# Fitting a helical minibinder to an S4 domain protein

The binder covered a patch of strand, helix and loop on an RNA-binding S4 domain protein from the Terrabacteria group, where hydrophobic side chains lay beside acidic ones. Every effect on binding described here was judged from computed structures, and nothing was measured.

Target: MTTEPQTIKLDQFLKCMGVETGGQAKLLIQSGDVKVNGQLETRRGRKLAAGDRVTVMGETFVVDFDVLNP

Starting binder, 92 residues: EEESEEERRRRRRVRRLARLLRAVILLRERARDRRERRIIRRAFRLFYSMYQTFRSGGRIDRRRIRRARRAARSNPDLRRIFREFVEILRAQ

Co-folded model of the target and the binder:
Amino acid sequence: MTTEPQTIKLDQFLKCMGVETGGQAKLLIQSGDVKVNGQLETRRGRKLAAGDRVTVMGETFVVDFDVLNP
Amino acid sequence: EEESEEERRRRRRVRRLARLLRAVILLRERARDRRERRIIRRAFRLFYSMYQTFRSGGRIDRRRIRRARRAARSNPDLRRIFREFVEILRAQ
Repeated sequence: MTTEPQTIKLDQFLKCMGVETGGQAKLLIQSGDVKVNGQLETRRGRKLAAGDRVTVMGETFVVDFDVLNP
Repeated sequence: EEESEEERRRRRRVRRLARLLRAVILLRERARDRRERRIIRRAFRLFYSMYQTFRSGGRIDRRRIRRARRAARSNPDLRRIFREFVEILRAQ
């Protein structure tokens, strides 16, 4: 039963995109190197929904739960 | 009617690409050392970027495919996944 909207925390999303550790993800977020939907985000626990856009390391990645949580 | 069938075919291809990306995630989790993990991580980002472009209806140019091929070249499992990935991107 998957009736509730899925979310993933920003730091966990960055780890899925290849950031090596939670500590590195936290550092990127808190140092101001991450945008969500074009806006600076400094909270590592920011909840992301499907379709949100995360910009980091010079690239923008869209949250897609078909890949991240099959 | 025709739009519905084409949309259905596209959604099926999107699901197939997503499954291949999940396979790359599993390869990354099984990586033997830091170098192998880095190779797989780079390939994943390139595949994910192409997948996002494809899902949004965008066109994937040859330069992006060449970069992904290069990133996958040194790992046999990535090469197999890359071939399937491109085959799906080019299916009509």

The binder met the target through its first two helices. Each step made replacements in the running best and was compared with it.

## Step 1: R22Y and F44Q

For R22Y with F44Q, the predicted verdict was strongly unfavorable. Arg22 in helix 1 had touched the target's Val67 and Pro70, and Phe44 in helix 2 its Met17 and Val67. The variant could not be placed reliably, perhaps because polar glutamine suited those greasy neighbors poorly.

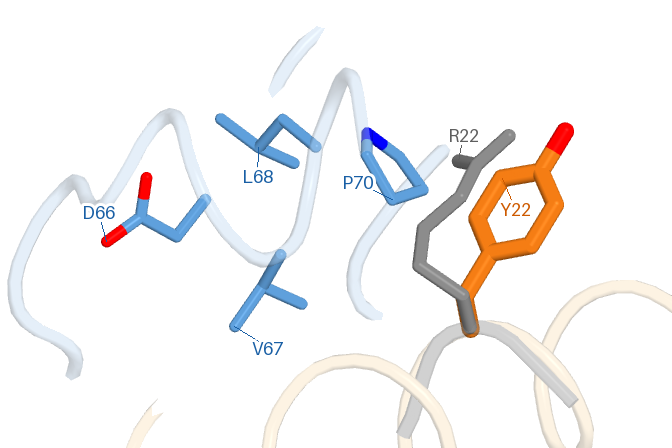
R22Y near target Asp66, Val67 and Pro70, with the old side chain gray, the new orange and target residues blue. Each close-up shows one of several predicted models, with close polar atoms joined by dashes; the description keeps to bonds found in a majority of the models.

## Step 2: F44D and Q52M

The short version for F44D with Q52M: much worse predicted binding. No dependable pose emerged. Aspartate brought charge to a hydrophobic contact, while methionine could not make the side-chain hydrogen bond from Gln52, in helix 2, to the target's Val62 backbone.

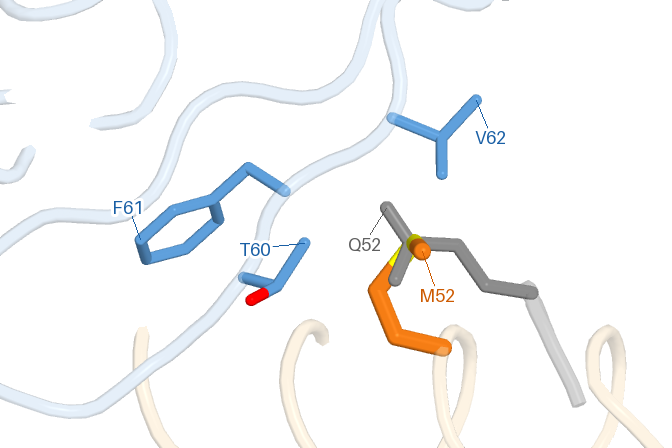
Q52M near target Thr60, Phe61 and Val62.

## Step 3: F44H and Q52L

The F44H and Q52L variant was predicted to be highly detrimental, and its position was uncertain. Histidine kept a ring, though a more polar one, and leucine had no polar group for the target's Val62. Either could have been responsible.

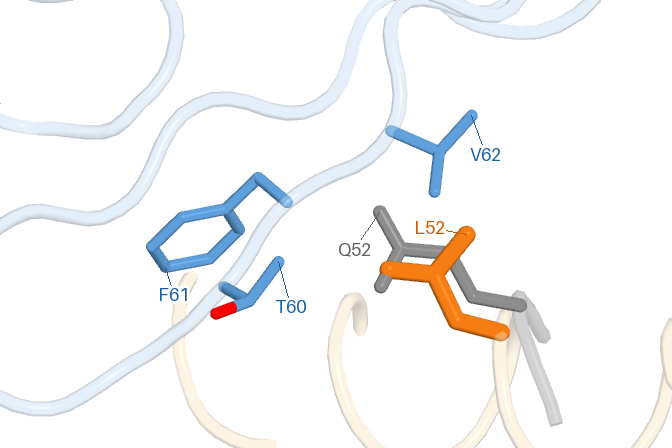
Q52L near target Thr60, Phe61 and Val62.

## Step 4: R22K

With R22K in place, the binder was expected to bind about the same. Lysine kept the positive charge and the contact with target Val67, trading Pro70 for a hydrogen bond to the Asp66 backbone. Arginine stayed.

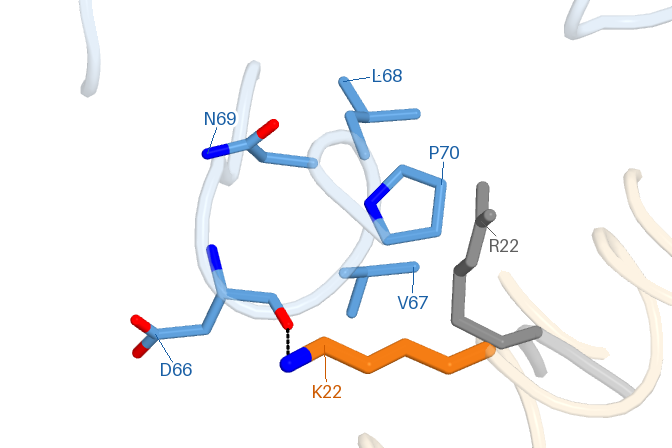
R22K near target Asp66, Val67 and Pro70.

## Step 5: Y48E

Y48E made the modelled hold far looser. Tyr48 in helix 2 had nestled against the target's Met17, Phe61 and Val67 and hydrogen-bonded to the backbone of Val62 and Asp64. Glutamate left no credible pose, probably because it swapped a large ring for a charge in hydrophobic surroundings.

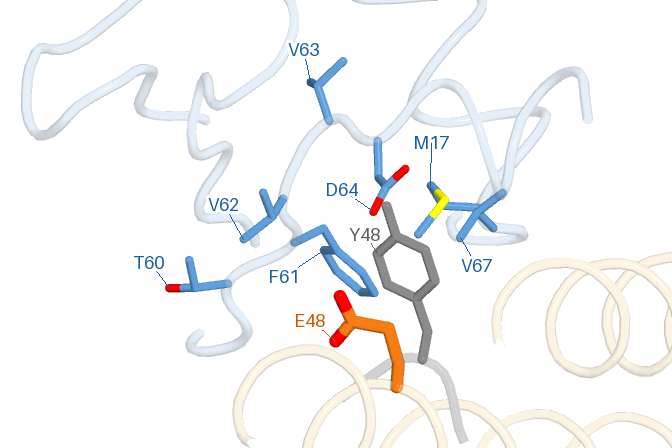
Y48E near target Met17, Phe61, Val62, Asp64 and Val67.

## Step 6: F44Y and R45F

What F44Y with R45F produced was much weaker predicted binding, without a trustworthy pose. Arg45 in helix 2 had rested on target Phe61. Its lost charge and flexibility may have mattered, as may the new hydroxyl at 44.

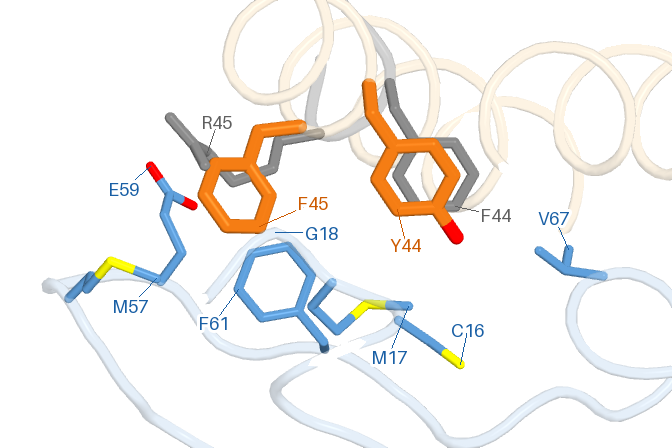
R45F and F44Y near target Met17, Phe61 and Val67.

## Step 7: R22P and R34V

The computed verdict on R22P with R34V was very unfavorable. Pro22 still reached target Pro70 but lost Val67, and proline may have distorted helix 1. Position 34 in helix 2 made no lasting contact either way.

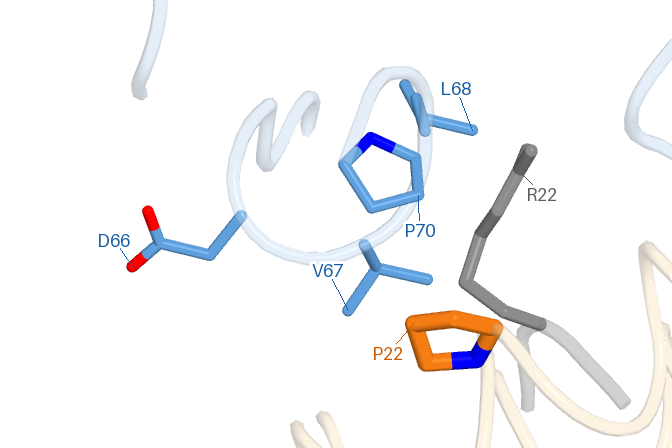
R22P near target Val67 and Pro70.

## Step 8: Q52N and E87V

For Q52N with E87V, the forecast was better binding, and this became the running best. The shorter Asn52 kept both the contact and the backbone hydrogen bond with target Val62, which binder Tyr48 now also touched. A snugger fit was plausible, but position 87, away from the interface in helix 4, could have contributed.

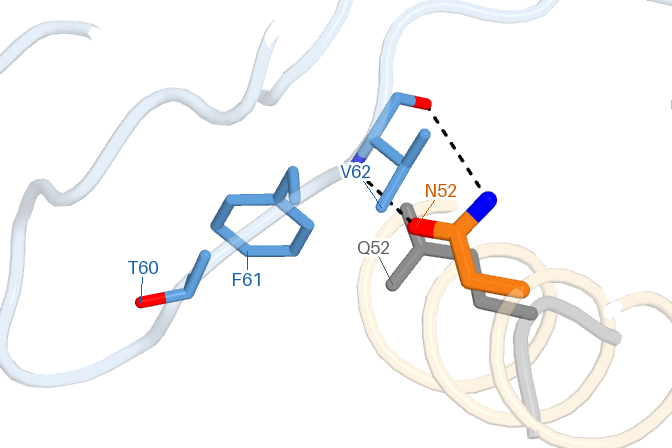
Q52N near target Thr60, Phe61 and Val62.

## Step 9: Y51I

Y51I was computed to be detrimental. Tyr51 in helix 2 had lain against the target's Asp64 and Val67, hydrogen-bonding to Asp64; isoleucine retained only Val67. Binder Tyr48 gained target Phe13 and Leu68, but helix 1 lost contacts with Asp66 and Val67, suggesting that the ring had helped seat the binder.

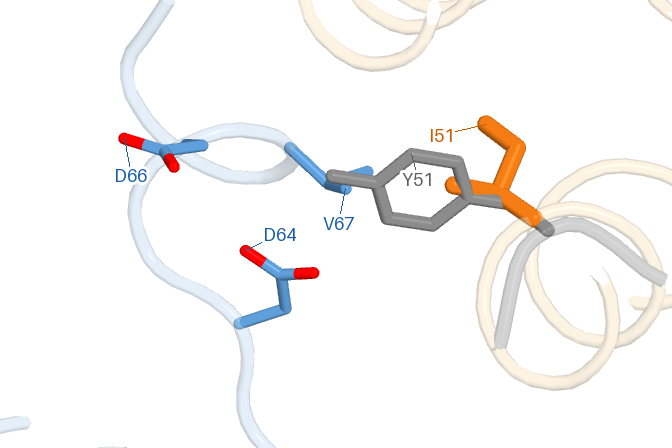
Y51I near target Asp64, Asp66 and Val67.

## Step 10: I25L and Y48F

With I25L and Y48F, the binder was predicted to bind far worse, and no convincing pose remained. Ile25 in helix 1 had only grazed target Val67, so suspicion fell on the lost Tyr48 hydroxyl and its hydrogen bonding, though neither replacement was tested alone.

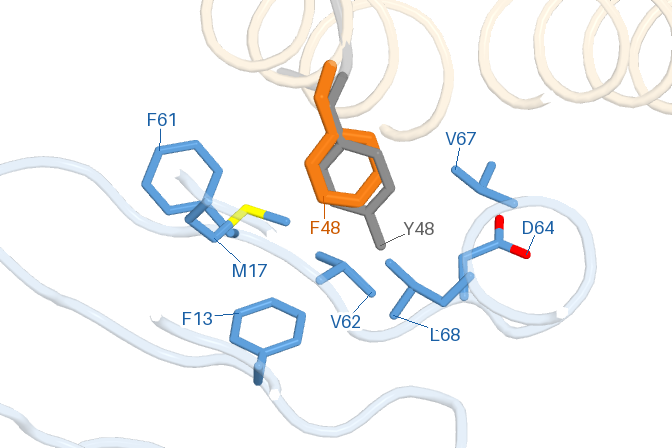
Y48F near target Met17, Phe61, Val62, Asp64 and Val67.

## Step 11: S49L

S49L tightened the predicted hold and was carried forward. Ser49 in helix 2 had hydrogen-bonded to target Glu59, whereas leucine lay against both Glu59 and Phe61. Covering that strand with a hydrophobic side chain apparently outweighed the lost bond.

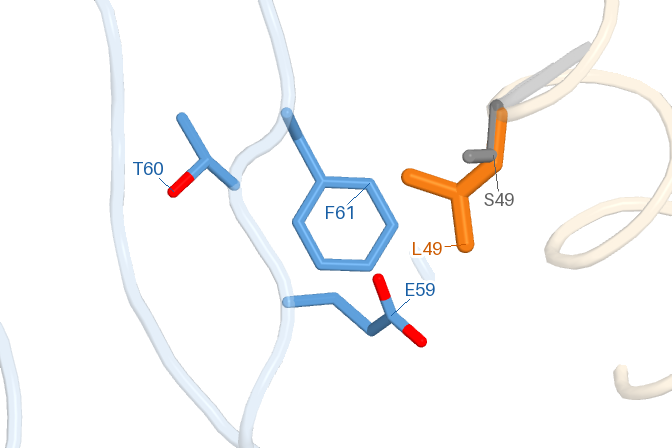
S49L near target Glu59 and Phe61.

## Step 12: N52Q and R55K

N52Q with R55K left predicted binding essentially unaltered and was not kept. Lys55 in helix 2 preserved arginine's salt bridges to the target's Asp64 and Asp66. Gln52 bonded to the backbone of Thr60 as well as Val62, but binder Tyr48 lost touch with Phe61 and Val62 apart from its hydrogen bonding.

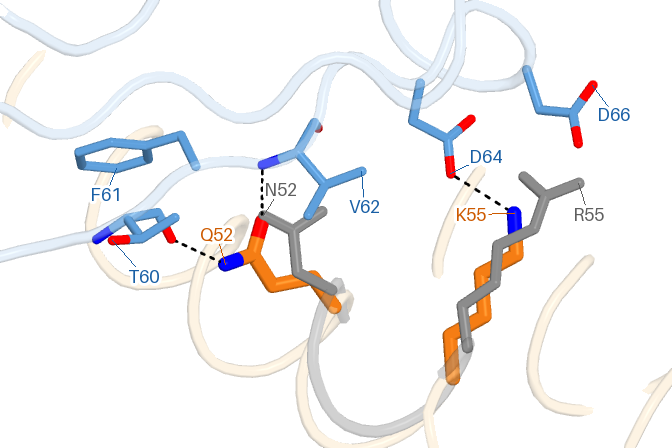
N52Q and R55K near target Thr60, Val62, Asp64 and Asp66.

## Step 13: R41A and R45V

For R41A with R45V, the computed verdict was neutral, so the running best stood. Ala41 in helix 2 gave up arginine's contacts with the target's Gly18 and Glu20, while Val45 still reached Phe61. Neither arginine appeared essential.

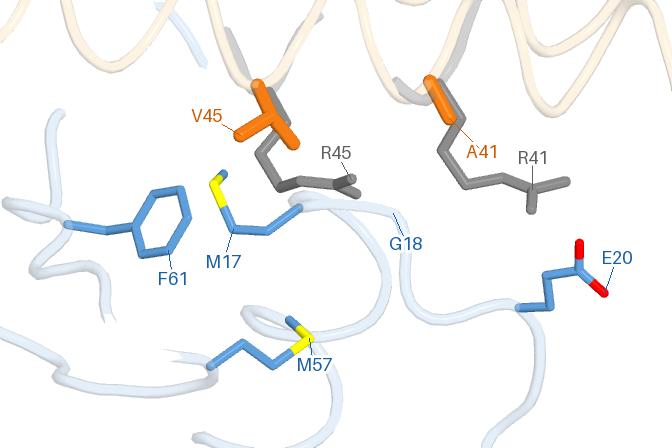
R45V and R41A near target Gly18, Glu20 and Phe61.

## Step 14: F44Y and Y48V

The short version for F44Y with Y48V: far poorer predicted binding, with no reliable placement. Valine lacked Tyr48's reach and hydroxyl, and Tyr44 brought a polar group toward the target's Met17 and Val67.

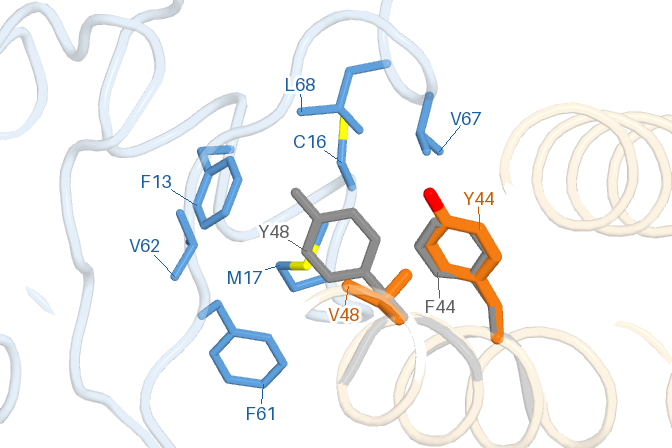
Y48V and F44Y, laid onto the earlier design's pose, near target Met17, Phe61 and Val67.

## Step 15: F44S and Y48F

The F44S and Y48F variant was modelled as severely detrimental, and its pose was unresolved. Serine removed the ring beside the target's Met17 and Val67, and Phe48 lacked a hydroxyl for the target backbone. Their effects could not be separated.

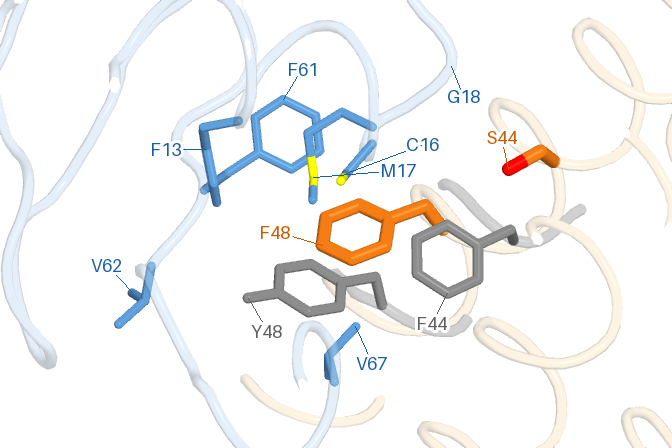
Y48F and F44S near target Met17, Val62 and Val67.

## Step 16: L49F and Y51W

With L49F and Y51W, binding was expected to be much worse. Phe49 still met the target's Glu59 and Phe61, and Trp51 met Asp64 and Val67, though without the hydrogen bond. The contacts did not explain so large a drop; the added bulk may have fitted poorly.

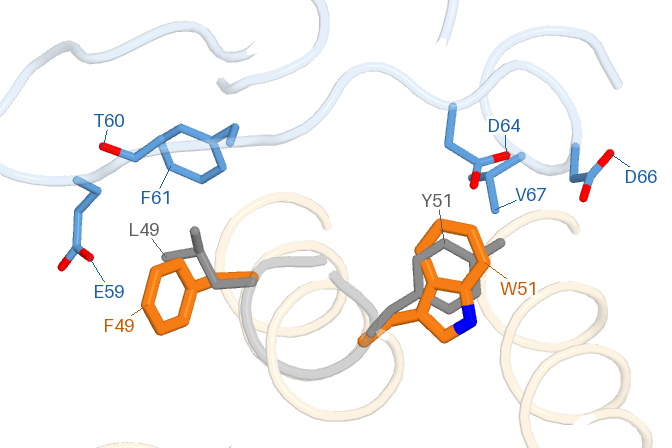
Y51W and L49F near target Glu59, Phe61, Asp64 and Val67.

## Step 17: R41N and Y51F

R41N with Y51F gave a tighter modelled hold and became the running best. Asn41 left target Glu20 but hydrogen-bonded to the Gly18 backbone, and binder Arg45 gained a bond to the Met17 backbone. Phe51 stayed against Asp64 and Val67, so tyrosine's hydrogen bond seemed dispensable. Neither replacement could be credited alone.

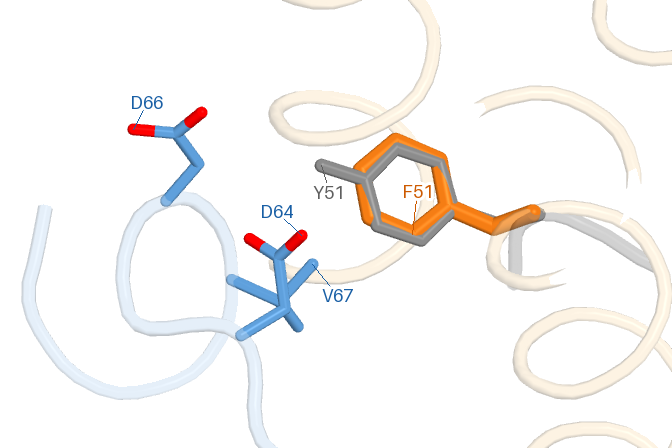
Y51F near target Asp64, Asp66 and Val67.

## Step 18: A18I and L49V

A18I with L49V produced little change in predicted binding and was set aside. At position 18 in helix 1, isoleucine added target Val67 to alanine's Asp66 contact, but binder Arg22 and Phe44 lost Val67, possibly offsetting the gain. Val49 kept leucine's partners.

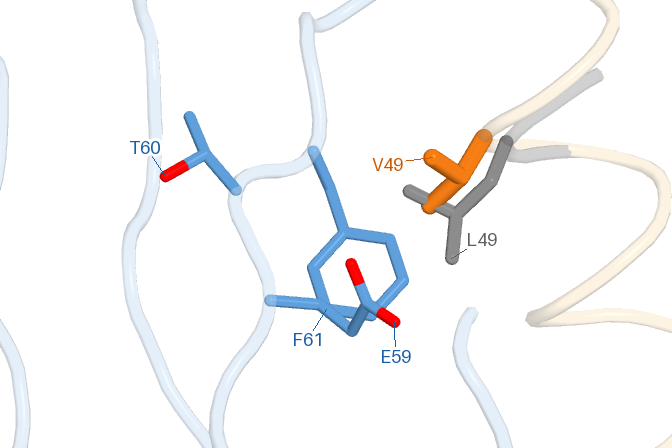
L49V near target Glu59 and Phe61.

## The final design

The overall best came from step 17 and carried R41N, S49L, Y51F, Q52N and E87V. Its interface was confidently modelled, and its predicted binding was far better than at the start.

Final binder: EEESEEERRRRRRVRRLARLLRAVILLRERARDRRERRIINRAFRLFYLMFNTFRSGGRIDRRRIRRARRAARSNPDLRRIFREFVVILRAQ

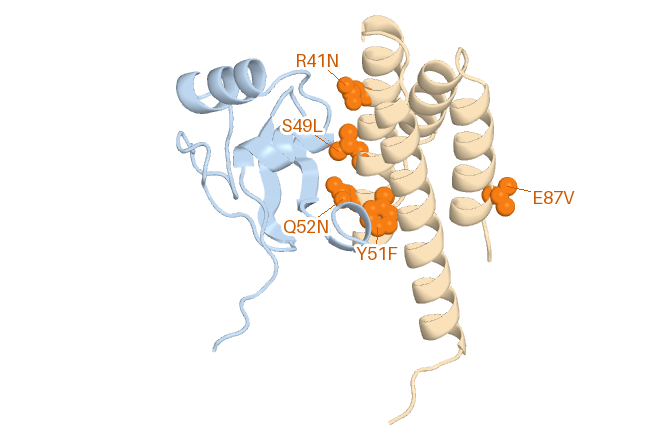
The final complex, with the target pale blue, the binder pale orange and side chains that differ from the start as orange spheres.

## What this target wants

The predictions favored a hydrophobic center on helix 2, with Phe44 and Tyr48 covering the target's Met17 and Val67, and Tyr48 also reaching Phe61 and the backbone of Val62 and Asp64. Every variant altering either residue lost its reliable pose, although only Y48E was tested alone. Beside them, the predictions favored an aliphatic residue at 49 over target Phe61 and a six-membered aromatic ring at 51.

Around that center, they favored an amide at 52 for the target's Val62 backbone and a positive charge at 55 for Asp64 and Asp66. Arginine or lysine served at 22, while 41 and 45 tolerated smaller residues, with Asn41 able to bond to the target's Gly18 backbone.

The predictions argued against glutamate at 48 and isoleucine at 51. On the less certain evidence of paired replacements, they also argued against polar residues at 44, losing the Tyr48 hydroxyl, proline at 22, and enlarging 49 and 51 together.